# Mutating a nanobody against a PilZ domain protein

The starting design is a 119-residue nanobody that sits against strands and loops of a PilZ domain-containing protein from Alphaproteobacteria.

Target sequence: MTNNRTFVRIQTGGRISTTGKIFADSRSPTIDCTVIDLSARGACLDVHGTVEIPKRFTFLHGGLKKSCRILWQKGRRIGVSF

Starting binder: EVKLVESGGGLVQPGGSLRLSCAASGFTFSGYVDGWYRQTPGKQRDLVADILNDGDTDYGDSVKGRFTISRDNTKNTVYLQMNSLKPEDTAVYYCARIGFEGPKFREYWGQGTQVTVSS

Structure prediction before any mutation:
């Protein structure tokens, strides 16, 4: 029985596609973003422009859609969970 | 040292209730979600419920209306109230805190607590 101790996962997908899109509402244009870090359960995104991003949104990356909730925001950067 | 400590698991009859607790210490996250996940042998951990630091919650479809997640920020403790328990709720339940230290994504998991719903 190995330990169930907390482990830290620093996702190393940093050499992934650097572009993504934020789809907040079917009636709004998509918002471009840069992927700073990406893992199975979350991402750090750099949002292009000065638009407000809703608490919940769809992240489009690599041909896939991911439902997101914002965990923090500082300037253009947001941390999201999937 | 960061820690998550679960408690409250055990054996319970169908229709019964349990309350799980998860005490968190040592964290310096700027934004995070606390959650309960469950796992049966041979399967991935499935979300049961989570709660953001601003109080927003989500639930897995199979537990909506029966389970309630809550947090006491003064005790840095997350609770899962499980009512109307069914045999299919039998699993190891894990507490997790998932979030960011600056731009770094971090996941911390507790050791798990067994919940068994039987006869």
């Amino acid at each position: 029985m190995t330990n169930n101790r907390t482990f830290v996962r620093i996702q190393t997908g940093g050499r992934i596609s650097t572009t993504g899109k934020i789809f907040a509402d079917s009636r709004s244009p998509t918002i471009d973003c840069t992927v700073i870090d990406l893992s199975a359960r979350g991402a750090c995104l750099d949002v292009h422009g000065t638009v407000e991003i809703p608490k919940r949104f769809t992240f489009l990356h690599g041909g896939l859609k991911k439902s997101c909730r914002i965990l923090w925001q500082k300037g253009r950067r947001i941390g999201v969970s999937f | 040292e960061v820690k998550l400590v679960e408690s409250g698991g055990g054996l319970v009859q169908p229709g019964g209730s349990l309350r799980l607790s998860c005490a968190a210490s040592g964290f310096t996250f700027s934004g995070y979600v606390d959650g309960w996940y469950r796992q049966t042998p041979g399967k991935q951990r499935d979300l049961v419920a989570d709660i953001l630091n601003d109080g927003d919650t989500d639930y897995g479809d199979s537990v909506k209306g029966r389970f309630t997640i809550s947090r006491d920020n003064t005790k840095n403790t997350v609770y899962l109230q499980m009512n109307s328990l069914k045999p299919e709720d039998t699993a190891v339940y894990y507490c997790a805190r998932i979030g960011f230290e600056g731009p770094k994504f971090r996941e911390y998991w507790g050791q798990g607590t067994q919940v068994t719903v039987s006869s």

All structures and binding changes here are computed, not measured. Numbering runs sequentially along each chain and follows no antibody scheme.

The binder's acidic CDR2 residues D50, D54, D56 and D58 form salt bridges with a basic target patch of K55, R56 and R69, while binder V33 and L52 rest against target L71. In CDR3, F100 nestles among target A43, C44, L71, W72 and G79. Binder F105, E107 and W109 gather around target R41.

Each variant is built on and compared with the template, the best design so far.

## Variant 1: D54N and F100Y

Do D54N and F100Y make this nanobody a better binder?

Prediction: No, a far worse one.

Binder D54 gives up the charge that paired with target K55, and position 100 brings a hydroxyl into a largely nonpolar pocket. No reliable binding arrangement emerges, so the new contacts are unknown and neither mutation can be singled out.

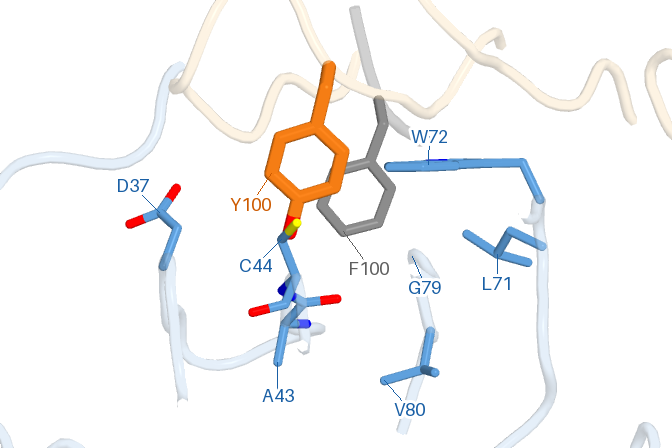
F100Y, with the old side chain gray, the new one orange, and target residues including C44, L71 and W72 blue. Throughout, dashed lines are the polar contacts of just the one model drawn; a bond that most other predictions lack is treated as absent in the text.

## Variant 2: D58Y and F105M

Should D58Y with F105M be considered a downgrade from the template?

Prediction: No, essentially a lateral move.

Binder Y58 loses aspartate's salt bridges to target R56 and R69. M105 keeps phenylalanine's packing against target R41 and G42 and adds a backbone hydrogen bond to target D37. Gains and losses may cancel.

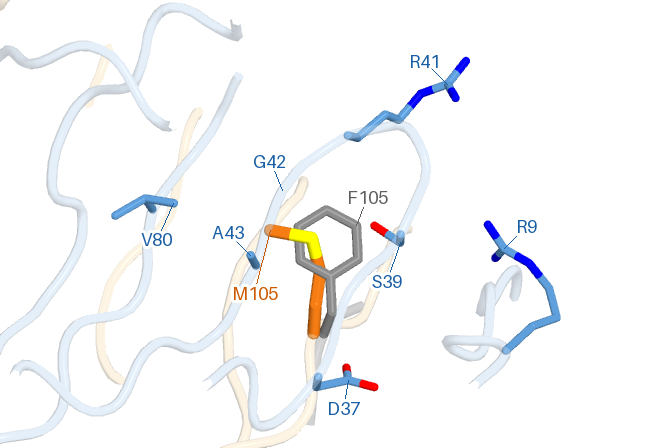
F105M beside target D37, S39, R41 and G42.

## Variant 3: I98L

How would I98L change the interaction with the target?

Prediction: It would strengthen it.

In CDR3, I98 only grazes target R41 and L71, whereas leucine packs against R41. Binder D56 also gains a salt bridge to target R69, and T57 a backbone hydrogen bond to target R56. Leucine's different branching may seat the binder better. I98L joins the template.

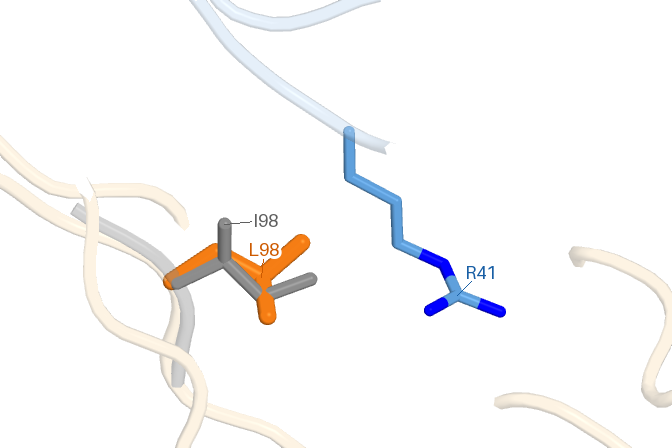
I98L beside target R41, with the old binder overlaid on the new pose.

## Variant 4: R106S and E107W

With R106S and E107W, does the binder become less sticky toward the target?

Prediction: Yes, far less sticky.

In CDR3, R106 has no lasting contact, but E107 pairs with target R41, a salt bridge tryptophan cannot make. That loss is a plausible cause, though the mutations come together and the variant cannot be placed reliably.

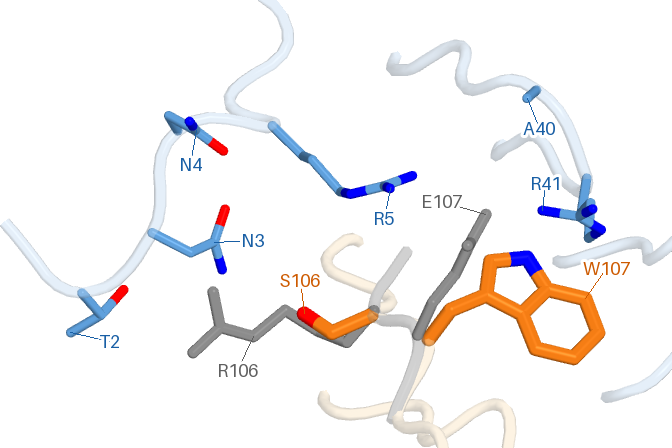
R106S and E107W overlaid on the earlier pose, near target R5, A40 and R41.

## Variant 5: D54N

Is it true, as a colleague thinks, that D54N binds more poorly than the template?

Prediction: Yes, modelled binding is weaker.

Neutral asparagine only brushes target K55, where aspartate made a salt bridge. Nearby, binder D56 loses its bridges to target R56 and R69, and binder T57 its backbone hydrogen bond. This wider loosening of CDR2 may explain the cost.

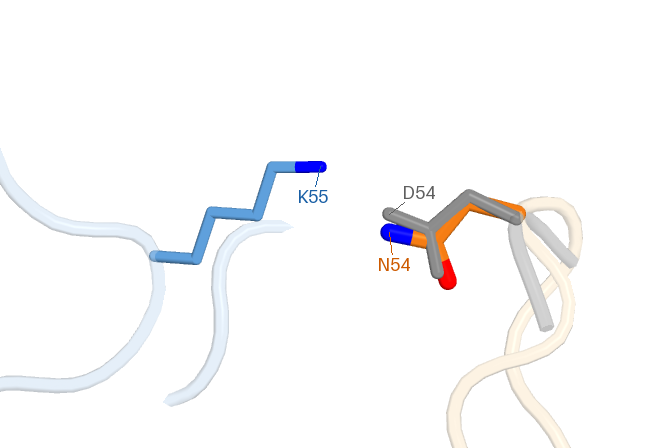
D54N beside target K55.

## Variant 6: D58N and K104R

Do D58N and K104R make a better binder?

Prediction: No, it is about the same.

Binder N58 trades a salt bridge with target R56 for a hydrogen bond, which may be an adequate substitute. In CDR3, K104 only skims target D37; arginine packs against target F7 but sits near positively charged R9, so repulsion may offset the packing.

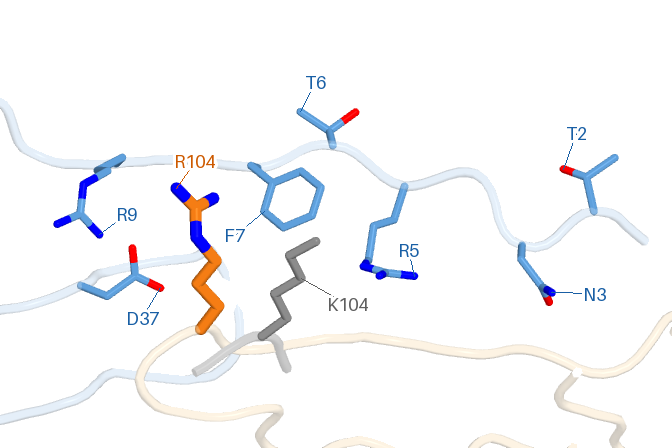
K104R near target F7, R9 and D37.

## Variant 7: F105L

Is F105L a downgrade from the template?

Prediction: No, expected binding stays roughly level.

The binder shifts, and leucine lies along target D37, L38, S39, G42 and A43, giving up phenylalanine's contact with R41. The backbone hydrogen bond to target D37 survives. This surface appears to accept a nonpolar side chain without a ring.

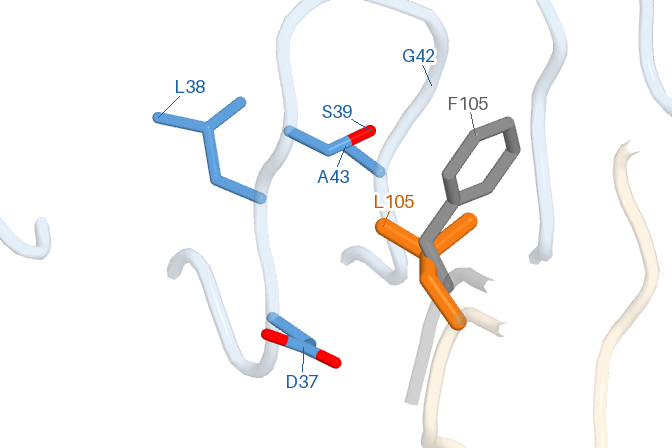
F105L near target D37, S39 and G42, with the old binder overlaid on the new pose.

## Variant 8: F100Y

How would F100Y alone change the interaction?

Prediction: It would weaken it.

Tyrosine keeps most of phenylalanine's packing and hydrogen-bonds to the backbone of target A43 and V80. Burying a hydroxyl means stripping away its water, and the new bonds may not repay that cost.

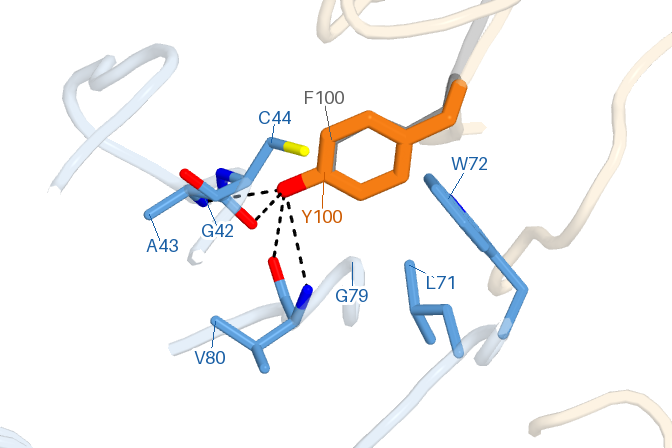
F100Y among target A43, C44, W72 and V80.

## Variant 9: R106Y

With R106Y, does the binder become less sticky?

Prediction: No, it becomes stickier.

Arginine has no steady partner here, while tyrosine packs against F7 in a target loop. The aromatic contact probably helps, as may removing a positive charge near an arginine-rich target. R106Y is carried forward with I98L.

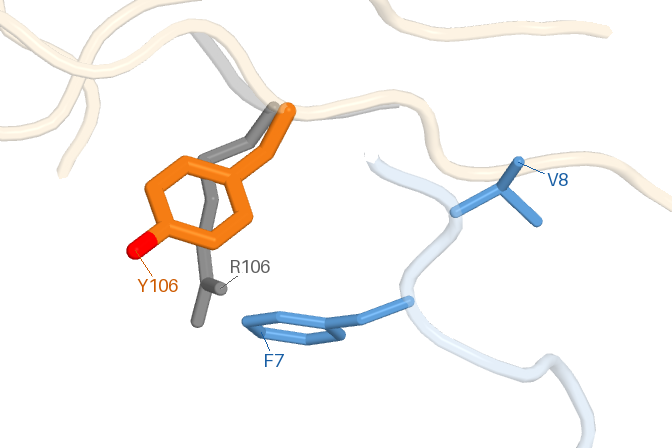
R106Y near target F7 and V8, with the old binder overlaid on the new pose.

## Variant 10: G102S

A colleague expects G102S to bind more poorly than the template. Is that so?

Prediction: Yes, computed binding drops.

In CDR3, glycine hardly reaches target W72, while serine packs against it. Binder F105 gains a backbone hydrogen bond to target D37 but leaves target S81. These contacts do not explain the decline; perhaps the loop needs glycine's backbone freedom.

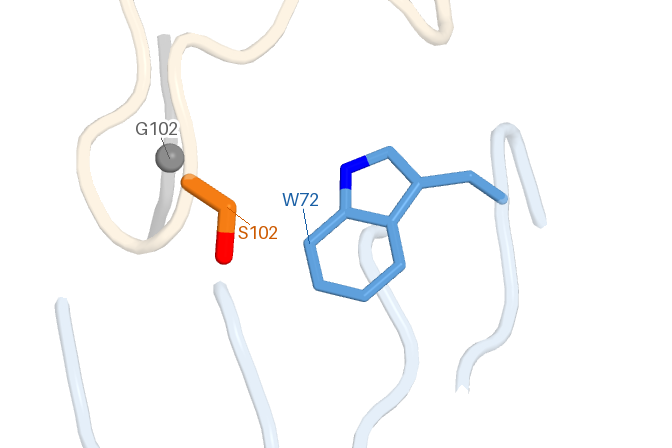
G102S beside target W72.

## Variant 11: N53L and P103E

Do N53L and P103E make a better binder?

Prediction: Yes, they do.

In CDR3, E103 keeps proline's contact with target C44, adds packing against W72 and forms a salt bridge with R77. In CDR2, L53 loses asparagine's faint contact with target L71. Glutamate looks the likelier contributor, but neither mutation is tested alone. Both enter the template.

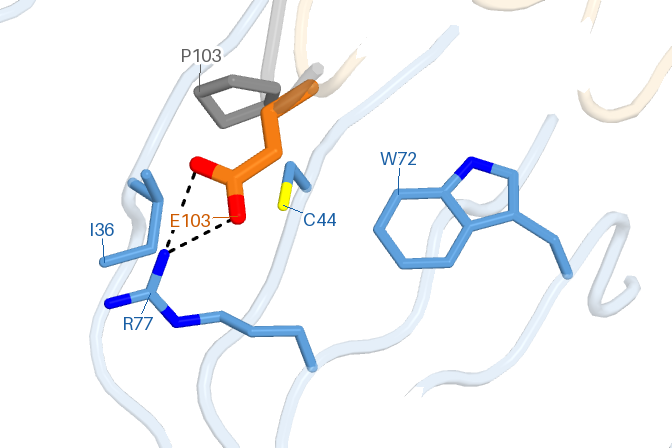
P103E among target I36, C44, W72 and R77.

## Variant 12: F100Y

Should F100Y be considered a downgrade from this updated template?

Prediction: Yes, a downgrade.

Tyrosine again hydrogen-bonds to the backbone of target A43 and V80, and this time loses phenylalanine's contact with target C44. The pocket still seems ill suited to a hydroxyl.

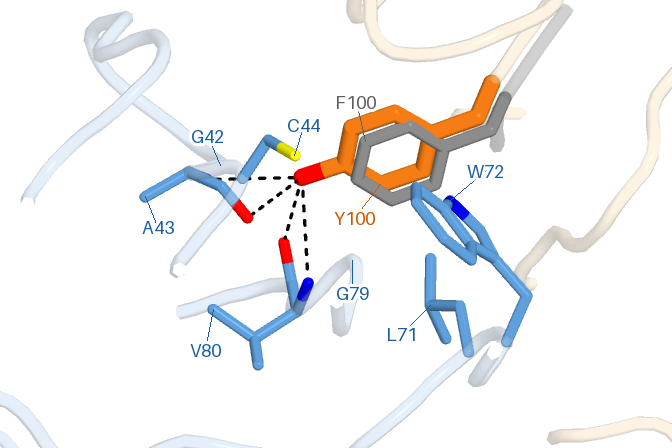
F100Y near target A43, C44, L71 and V80.

## Variant 13: E107H

How would E107H change the interaction?

Prediction: It would weaken it greatly.

Glutamate both packs against target R41 and pairs with its charge. Histidine, mostly neutral, cannot supply that attraction, and the variant finds no dependable pose. With variant 4, this suggests the salt bridge anchors the binder.

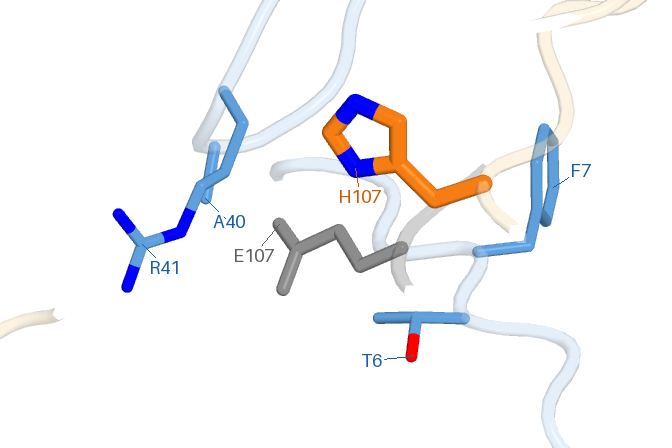
E107H near target F7, A40 and R41.

## Variant 14: D56N and D58W

With D56N and D58W, does the binder become less sticky?

Prediction: Yes, much less sticky.

Both binder aspartates form salt bridges with target R56 and R69. Their replacements engage only R56, asparagine through hydrogen bonds and tryptophan through packing. Since variants 2 and 6 tolerate losing D58, the trouble may be losing D56, removing both charges or adding tryptophan's bulk.

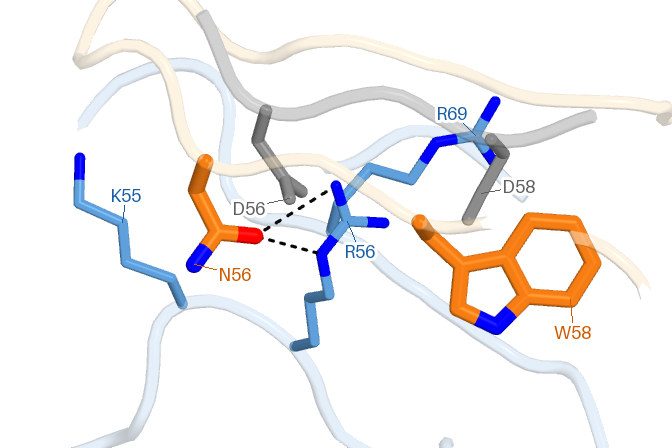
D56N and D58W near target K55, R56 and R69.

## Variant 15: G31L

Does G31L bind more poorly than the template, as a colleague suspects?

Prediction: Yes, weaker binding is expected.

In CDR1, glycine just grazes target L71 and W72. Leucine rests against W72, but binder F100 loses contact with target C44, and binder D56 its bridge to target R69. The added bulk may nudge other contacts out of place.

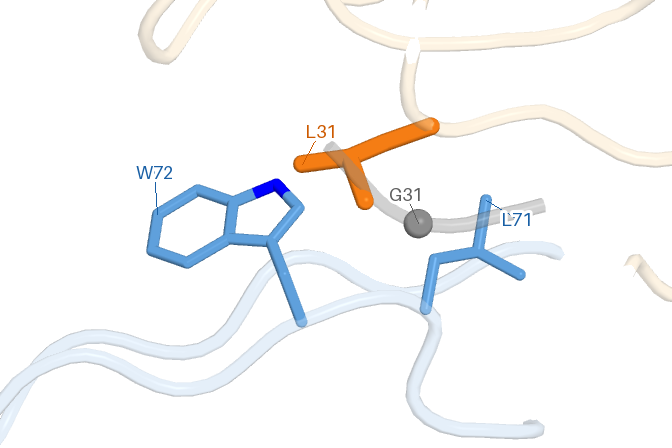
G31L beside target L71 and W72.

## Variant 16: Y32L and L98Y

Do Y32L and L98Y make a better binder?

Prediction: No, a much worse one.

In CDR1, L32 loses tyrosine's slight contact with target L71. Binder Y98 packs against target R41, which L98 only brushes in this template. Binder F100 parts from target V80, and K104 loses a salt bridge to target D37. Either mutation could be disturbing how CDR3 sits.

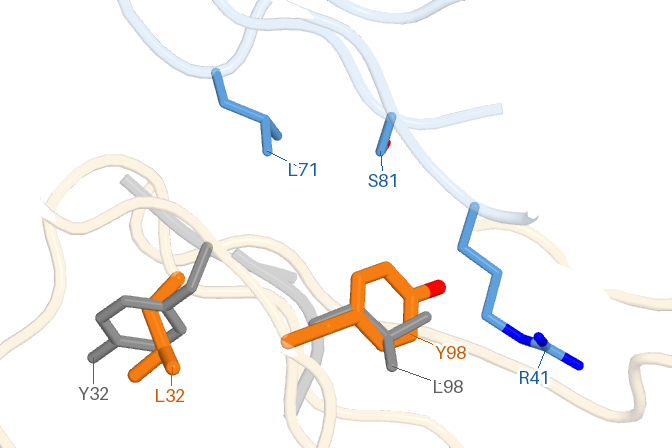
Y32L and L98Y near target R41, L71 and S81.

## Variant 17: F100V

Would F100V count as a downgrade from the template?

Prediction: Yes, a large one.

Valine keeps contact with target C44 and W72 but no longer reaches A43, L71, G79 or V80. Although nonpolar, it is probably too small to fill the pocket as phenylalanine does.

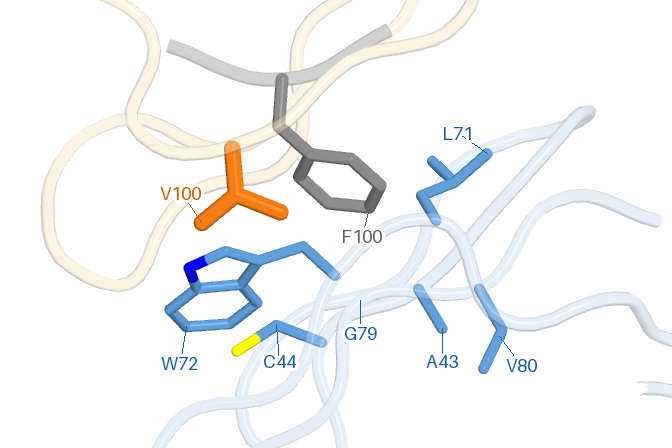
F100V among target A43, C44, L71 and W72.

## Variant 18: G31N and F100Y

How would G31N with F100Y change the interaction?

Prediction: It would weaken it sharply.

Binder N31 packs against target W72, which glycine hardly reaches. Y100 hydrogen-bonds to the target backbone but loses packing with A43, C44 and V80. Separate changes at both positions weaken predicted binding, so two penalties may be combining, though G31N is never isolated.

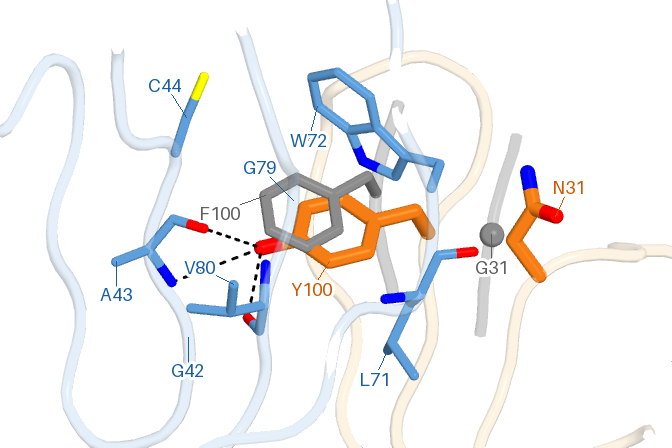
G31N and F100Y near target A43, L71, W72 and V80.

## Variant 19: D54N

With D54N on the current template, does the binder become less sticky?

Prediction: No, it is about equally sticky.

The salt bridge to target K55 disappears again, as does the one from binder D56 to target R69. Unlike in variant 5, binder D56 and T57 keep their hold on target R56, which may cushion the loss.

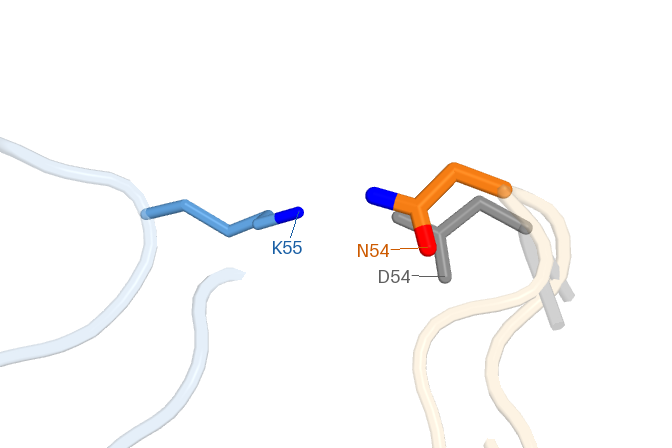
D54N next to target K55.

## The design with N53L, I98L, P103E and R106Y

The best design overall is variant 11, which carries these four mutations. It is predicted to bind far better than the start, with a confidently modelled interface.

Final sequence: EVKLVESGGGLVQPGGSLRLSCAASGFTFSGYVDGWYRQTPGKQRDLVADILLDGDTDYGDSVKGRFTISRDNTKNTVYLQMNSLKPEDTAVYYCARLGFEGEKFYEYWGQGTQVTVSS

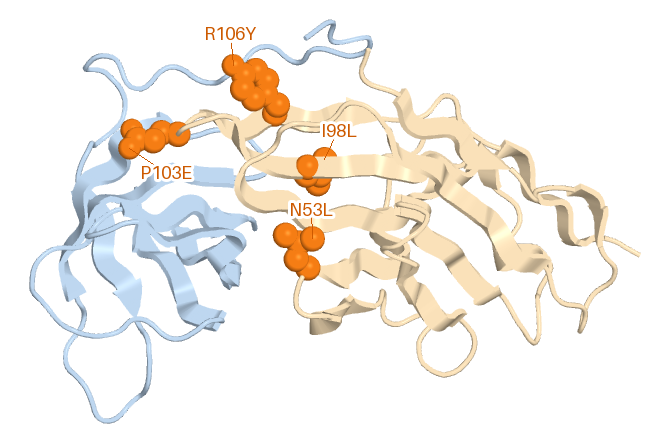
The whole complex, with the target pale blue, the binder pale orange and the side chains that differ from the start as orange spheres.

## What this target wants from a binder

The predictions favor phenylalanine at binder position 100, in the pocket around target C44, L71 and W72, and glutamate at 107, facing target R41. They also favor an acidic CDR2 opposite target K55, R56 and R69. Binder D54 or D58 can sometimes be spared, but replacing D56 and D58 together is costly.

Around this core, the favored binder has leucine at 98, tyrosine at 106, which can reach target F7, and glutamate at 103 near target R77, the last tested only alongside N53L. Binder position 105 appears to accept several nonpolar side chains.

The predictions argue against tyrosine or valine at 100, removing the charge at 107, replacing the glycines at 31 and 102, and pairing Y32L with L98Y. They favor preserving the pocket fit and charge pairing over simply adding contacts.